The target was a DUF695 domain-containing protein from Mucilaginibacter.

Target sequence: MIEDLYLGDSWISLEFSTDEGLPVFVKFRPYLQNFIDTGFYNQRMDVIWSYNSPNETLLPHETDLDLMEQVEEALADILEEDNQTVLAFSFTGGNERWWAWYTTDVDIAGERLNAALAGFDELPISITANTDPDWDEYNGVLEDFAE

Starting nanobody binder, numbered sequentially along its chain: EVQLVESGGGLVQPGGSLRLSCAASGRTFSNGAMAWYRQAPGKGRELVAGIRFGGYTSYADSVKGRFTISRDNAKNTLYLQMNSLRPEDTAVYYCAAAKHSLLFRRRLTESDFDYWGQGTLVTVSS

All structures and outcomes here were computed predictions, not laboratory measurements.

## Step 1: p.His100Phe + p.Ser101Thr

In the binder's CDR3 loop, His100 lay against target Asp136 and Glu137, while Ser101 touched target Trp98 and hydrogen-bonded to Glu137 through both side chain and backbone. With both mutations in place, predicted binding was far worse, and the parent sequence was kept. No reliable pose emerged to show which mutation was responsible.

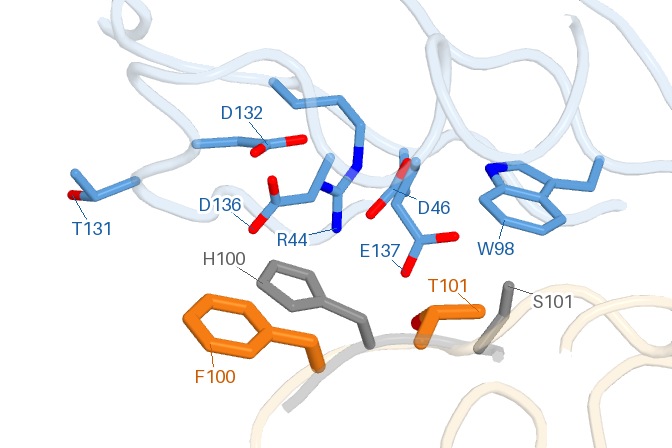
p.His100Phe + p.Ser101Thr near target Trp98, Asp136 and Glu137, with old side chains gray, new ones orange and target residues blue. Dashes in these pictures mark polar contacts in a single prediction; the text follows the consensus of the predictions, so the two can differ.

## Step 2: p.Leu103Asn

Binder Leu103, in CDR3, rested on target Phe91. Predicted affinity fell below that of the parent sequence, so leucine stayed. The variant could not be placed confidently, but a polar amide probably suited this aromatic surface poorly.

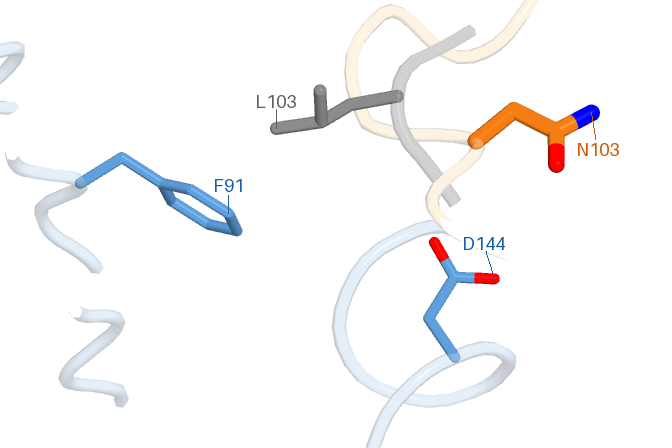
p.Leu103Asn near target Phe91 and Asp144.

## Step 3: p.Tyr56Met

Binder Tyr56, in CDR2, touched target Thr18. The variant was predicted to be indistinguishable from the parent sequence and was not adopted. Methionine preserved that contact, perhaps explaining the tolerance, although binder Arg27 lost its hydrogen bond to the backbone of target Ala129.

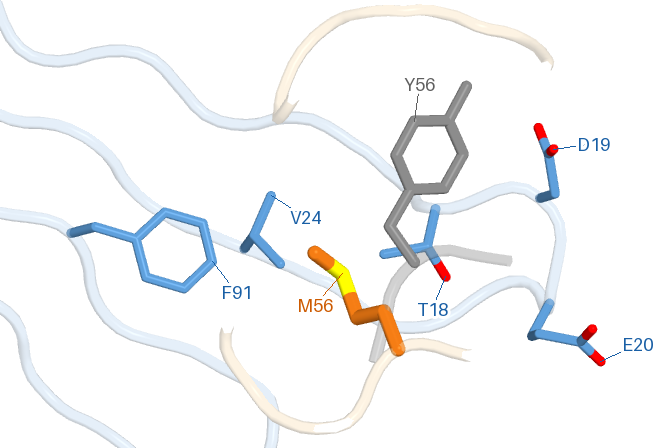
p.Tyr56Met near target Thr18, Glu20 and Val24.

## Step 4: p.Gly54Pro + p.Tyr56Phe

In CDR2, Gly54 only grazed target Gly93, Gly94 and Glu96, while Tyr56 met target Thr18. The predicted outcome was a gain, and this variant became the parent sequence.

Binder Pro54 settled against target Phe91, Gly94 and Glu96, and Phe56 covered target Thr18, Leu22, Val24 and Gly94. Binder Arg105 gained a salt bridge to target Asp144, although binder Arg27 and Asn31 lost hydrogen bonds. Proline may have filled a gap and stiffened the loop, but this step did not separate the mutations.

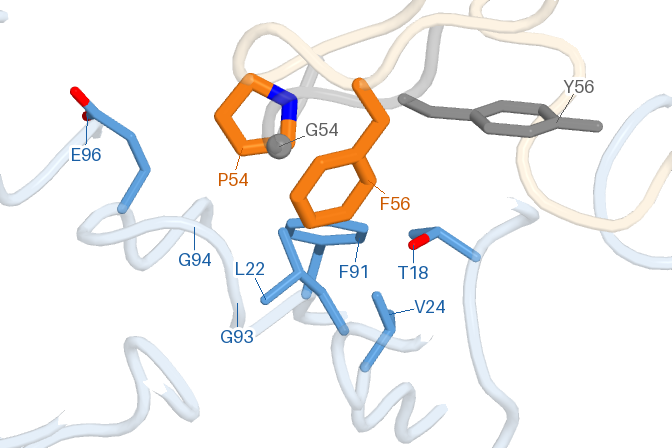
p.Gly54Pro + p.Tyr56Phe near target Thr18, Val24, Phe91 and Glu96.

## Step 5: p.Phe53Met + p.Phe56Asn

Binder Phe53, in CDR2, contacted target Ile48, Phe91, Glu96 and Trp98, and Phe56 covered the patch around target Leu22. Carrying both mutations, the binder formed a weaker predicted interaction, and the pair was dropped.

The pose shifted, and Met53 missed target Ile48. Asn56 hydrogen-bonded to the backbone of target Asp19 but left Leu22, Val24 and Gly94. The new bond apparently could not repay the lost nonpolar packing.

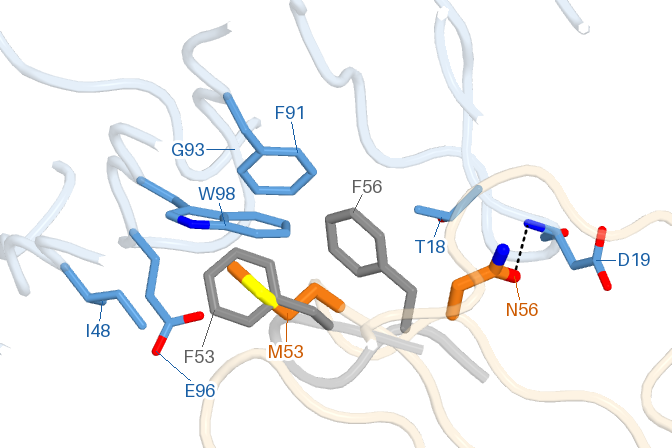
p.Phe53Met + p.Phe56Asn near target Asp19, Ile48 and Trp98.

## Step 6: p.Asn31Trp + p.Pro54Ile

Binder Asn31, in CDR1, touched target Trp98, and Pro54 met target Phe91, Gly94 and Glu96. These mutations yielded a far looser predicted binder and were discarded.

Trp31 reached target Asp46 and Ile48 and hydrogen-bonded to Thr128, while Ile54 kept proline's partners. However, the binder moved, and its Phe56 lost target Leu22, Val24 and Gly94. The added bulk may have displaced CDR2.

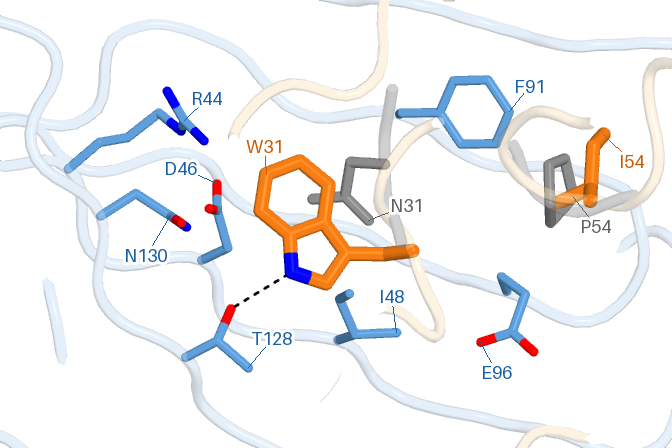
p.Asn31Trp + p.Pro54Ile near target Asp46, Phe91 and Thr128.

## Step 7: p.Phe53Tyr + p.Phe104His

Binder Phe53 sat among target Ile48, Phe91, Glu96 and Trp98, and CDR3's Phe104 among target Leu14, Phe16, Val26, Val141 and Asp144. With both replaced, predicted binding was about the same, and the parent sequence stood.

Tyr53 lost target Ile48 but hydrogen-bonded to Glu96, while His104 touched only target Asp144 and Phe145. The contacts did not clearly explain why so much lost packing was tolerated.

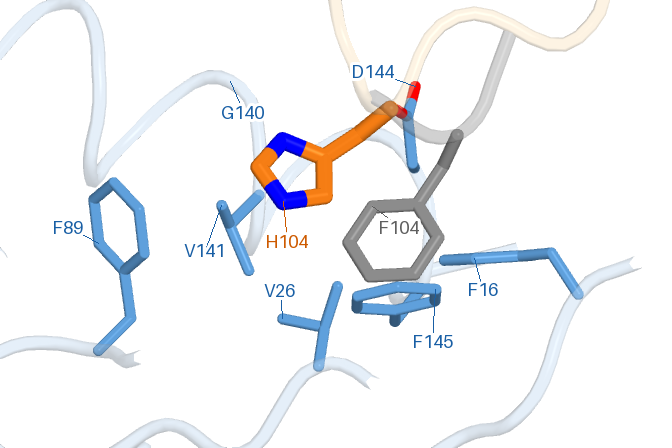
p.Phe104His near target Phe16, Asp144 and Phe145.

## Step 8: p.Phe56Met + p.Leu103Gly

Binder Phe56 covered the target's Leu22 patch, while Leu103 touched target Phe91 and bonded through its backbone to Asp144. Predicted affinity stood far below that of the parent sequence, which was retained.

Met56 kept only target Thr18 and Leu22, Gly103 scarcely reached the target, and the pose shifted. Since methionine had been tolerated earlier, removing leucine's side chain was the likelier cause.

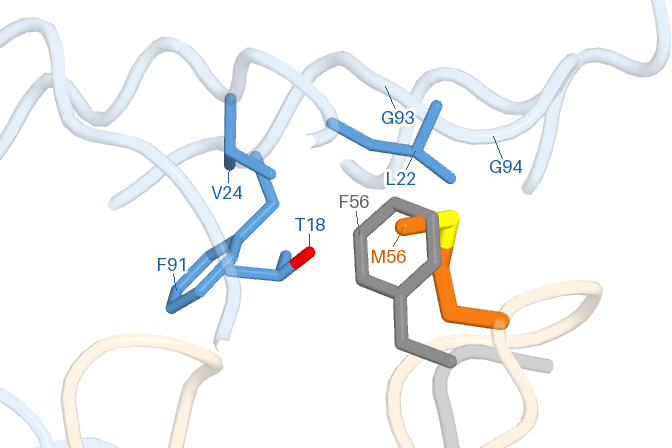
p.Phe56Met near target Thr18, Leu22 and Val24.

## Step 9: p.Phe56Met + p.Ser101Arg

Binder Phe56 lay on the same patch, and Ser101 engaged target Trp98 and Glu137. The variant was predicted to bind far more loosely than the parent sequence and was rejected. It had no dependable pose; arginine was possibly too large for serine's site, despite the nearby negative charge.

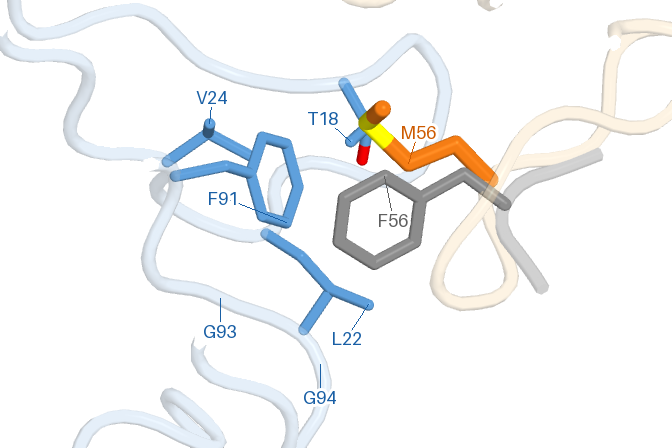
p.Phe56Met, overlaid on the parent pose, near target Thr18, Leu22 and Val24.

## Step 10: p.Phe56Leu

Binder Phe56 contacted target Thr18, Leu22, Val24 and Gly94. The predicted outcome was neither gain nor loss, so phenylalanine remained. Leu56 touched target Thr18, Glu20 and Leu22, suggesting that a nonpolar side chain sufficed without a ring.

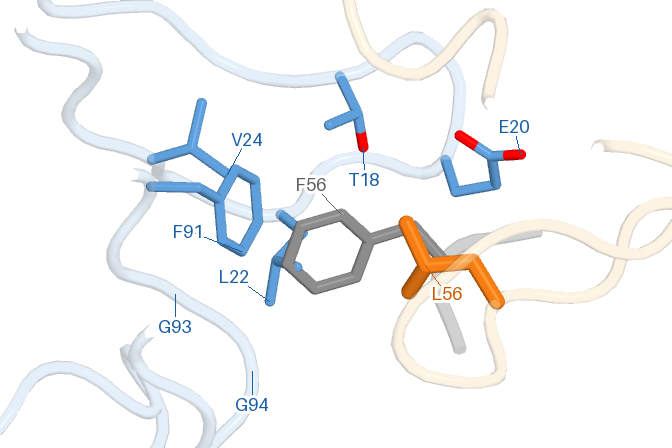
p.Phe56Leu near target Thr18, Glu20 and Leu22.

## Step 11: p.Tyr59Gly + p.Ser101His

Binder Tyr59, in CDR2, had no persistent target contact, whereas Ser101 engaged target Trp98 and Glu137. Carrying this pair, the binder formed a weaker predicted interaction, and neither mutation was kept.

His101 preserved serine's partners and hydrogen bonds, so the contacts left the loss unexplained. Crowding by histidine and loop loosening by glycine were both possible.

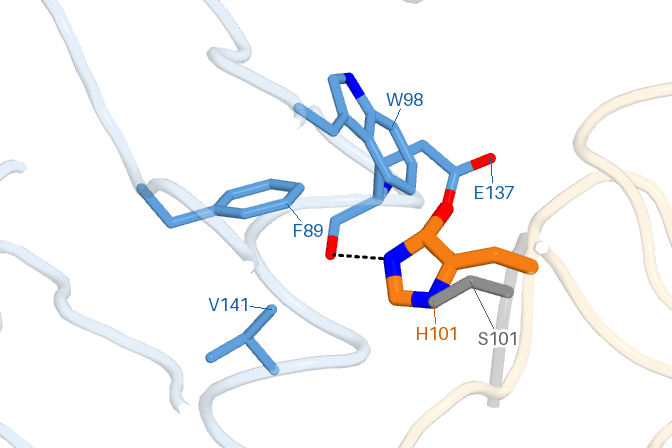
p.Ser101His near target Trp98 and Glu137.

## Step 12: p.Gly32Asn + p.Phe56Tyr

Binder Gly32, in CDR1, lacked a stable target partner, and Phe56 covered the target's Leu22 patch. These mutations yielded a binder predicted to match the parent sequence, which stayed.

Asn32 remained unengaged, while Tyr56 kept the patch, reached target Phe91 and hydrogen-bonded to the Gly94 backbone. Restoring tyrosine without evident cost suggested that proline had mattered more in step 4.

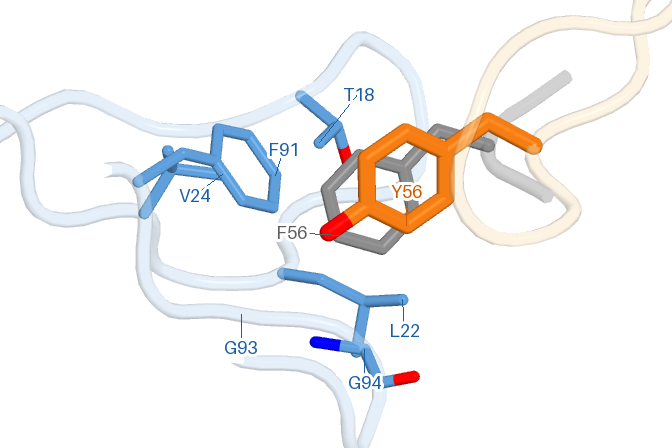
p.Phe56Tyr near target Leu22, Phe91 and Gly94.

## Step 13: p.Leu103Ile

Binder Leu103 touched target Phe91 and made a backbone hydrogen bond to Asp144. With isoleucine in place, predicted binding improved, giving a new parent sequence.

Ile103 still met target Phe91 but lost the hydrogen bond, so the contacts did not explain the gain. Branching nearer the backbone may have fitted the surface better.

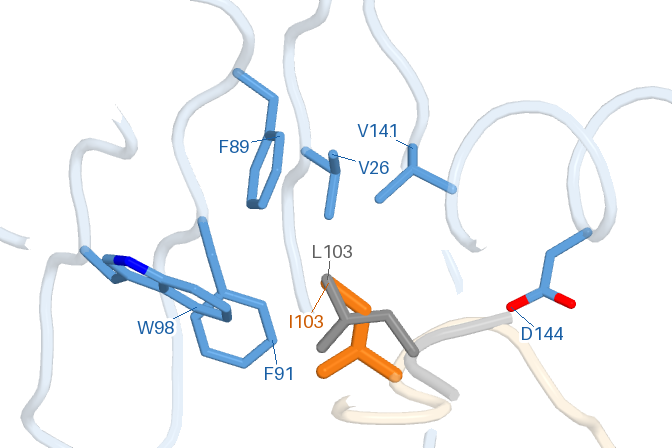
p.Leu103Ile near target Phe91, Trp98 and Asp144.

## Step 14: p.Arg27Asn + p.Ser101Met

Binder Arg27, in CDR1, no longer held a steady contact, while Ser101 still engaged target Trp98 and Glu137. Predicted affinity fell below that of the parent sequence, and the pair was set aside.

Met101 touched target Asp46 and Trp98 but kept only the backbone bond to Glu137. Losing serine's hydroxyl plausibly contributed.

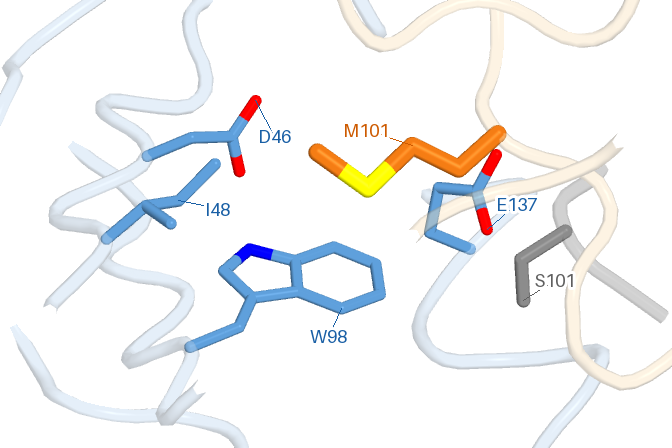
p.Ser101Met near target Asp46, Trp98 and Glu137.

## Step 15: p.Phe53Pro + p.Ile103Leu

Binder Phe53 contacted target Ile48, Phe91, Glu96 and Trp98, and Ile103 shared target Phe91. The variant was predicted to be looser than the parent sequence and was not retained.

Pro53 made no lasting contact, while Leu103 touched target Phe91 and Trp98. Both removing the aromatic ring and reversing step 13 probably contributed.

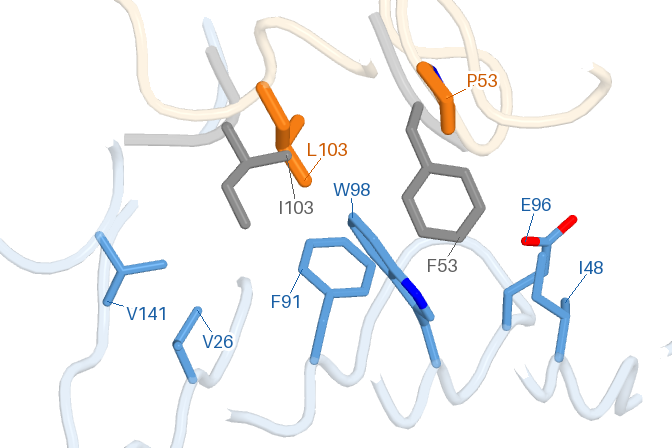
p.Phe53Pro + p.Ile103Leu near target Ile48, Phe91 and Trp98.

## Step 16: p.Asn31Met + p.His100Thr

Binder Asn31 touched target Trp98, and His100 lay against target Asp136 and Glu137. The predicted outcome was a gain over the parent sequence, and both mutations were kept.

Met31 added target Ile48 to the Trp98 contact, while Thr100 retained histidine's partners. Flexible, nonpolar methionine may have suited that hydrophobic surface, although neither mutation was tested alone.

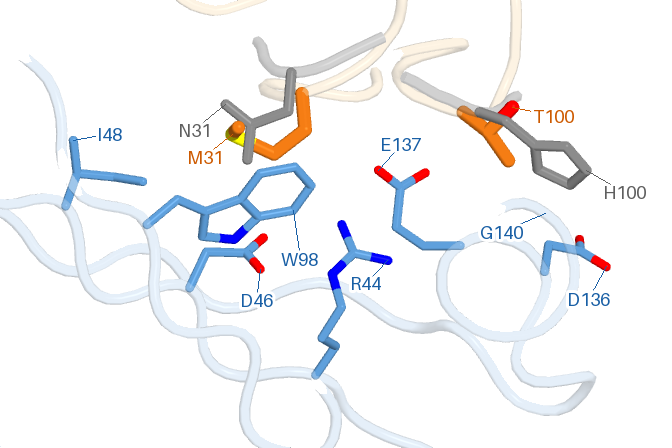
p.Asn31Met + p.His100Thr near target Ile48, Trp98, Asp136 and Glu137.

## The resulting design

The best design carried p.Asn31Met + p.Gly54Pro + p.Tyr56Phe + p.His100Thr + p.Leu103Ile. It had a confidently modelled interface and was predicted to bind far better than the start.

Its sequence: EVQLVESGGGLVQPGGSLRLSCAASGRTFSMGAMAWYRQAPGKGRELVAGIRFPGFTSYADSVKGRFTISRDNAKNTLYLQMNSLRPEDTAVYYCAAAKTSLIFRRRLTESDFDYWGQGTLVTVSS

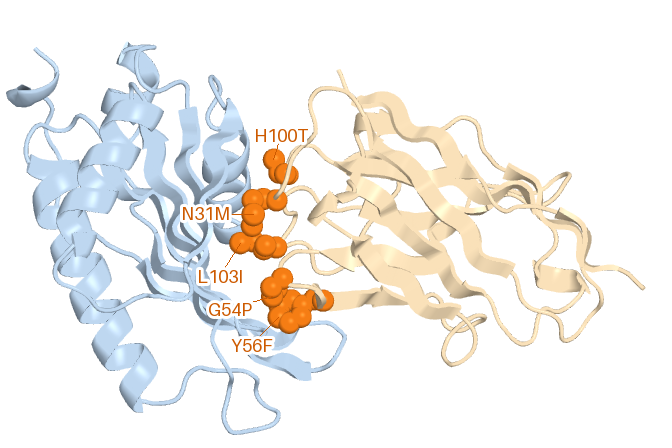
The whole complex, with the target pale blue, the binder pale orange and side chains that differ from the start as orange spheres.

The predictions favored nonpolar coverage of the target's strands around Ile48, Phe91 and Trp98, supplied by binder Met31, an aromatic residue at 53, Pro54 and Ile103. Binder position 56 accepted phenylalanine, tyrosine or leucine against target Thr18 and Leu22. Binder Phe104 covered another hydrophobic patch, although histidine was tolerated alongside Tyr53.

Among polar contacts, they favored the binder's small, hydrogen-bonding Ser101 at target Glu137, with binder Thr100 beside it. Binder Thr57 and Ser58 bonded to target Glu20 and Asp19, respectively, and positively charged binder Arg105 paired with target Glu143, Asp144 and Glu147.

The predictions disfavored asparagine at binder position 103. On the less certain evidence of paired mutations, they also argued against glycine there, every tested replacement of Ser101, nonaromatic residues at 53, asparagine at 56, and bulky Trp31 with Ile54.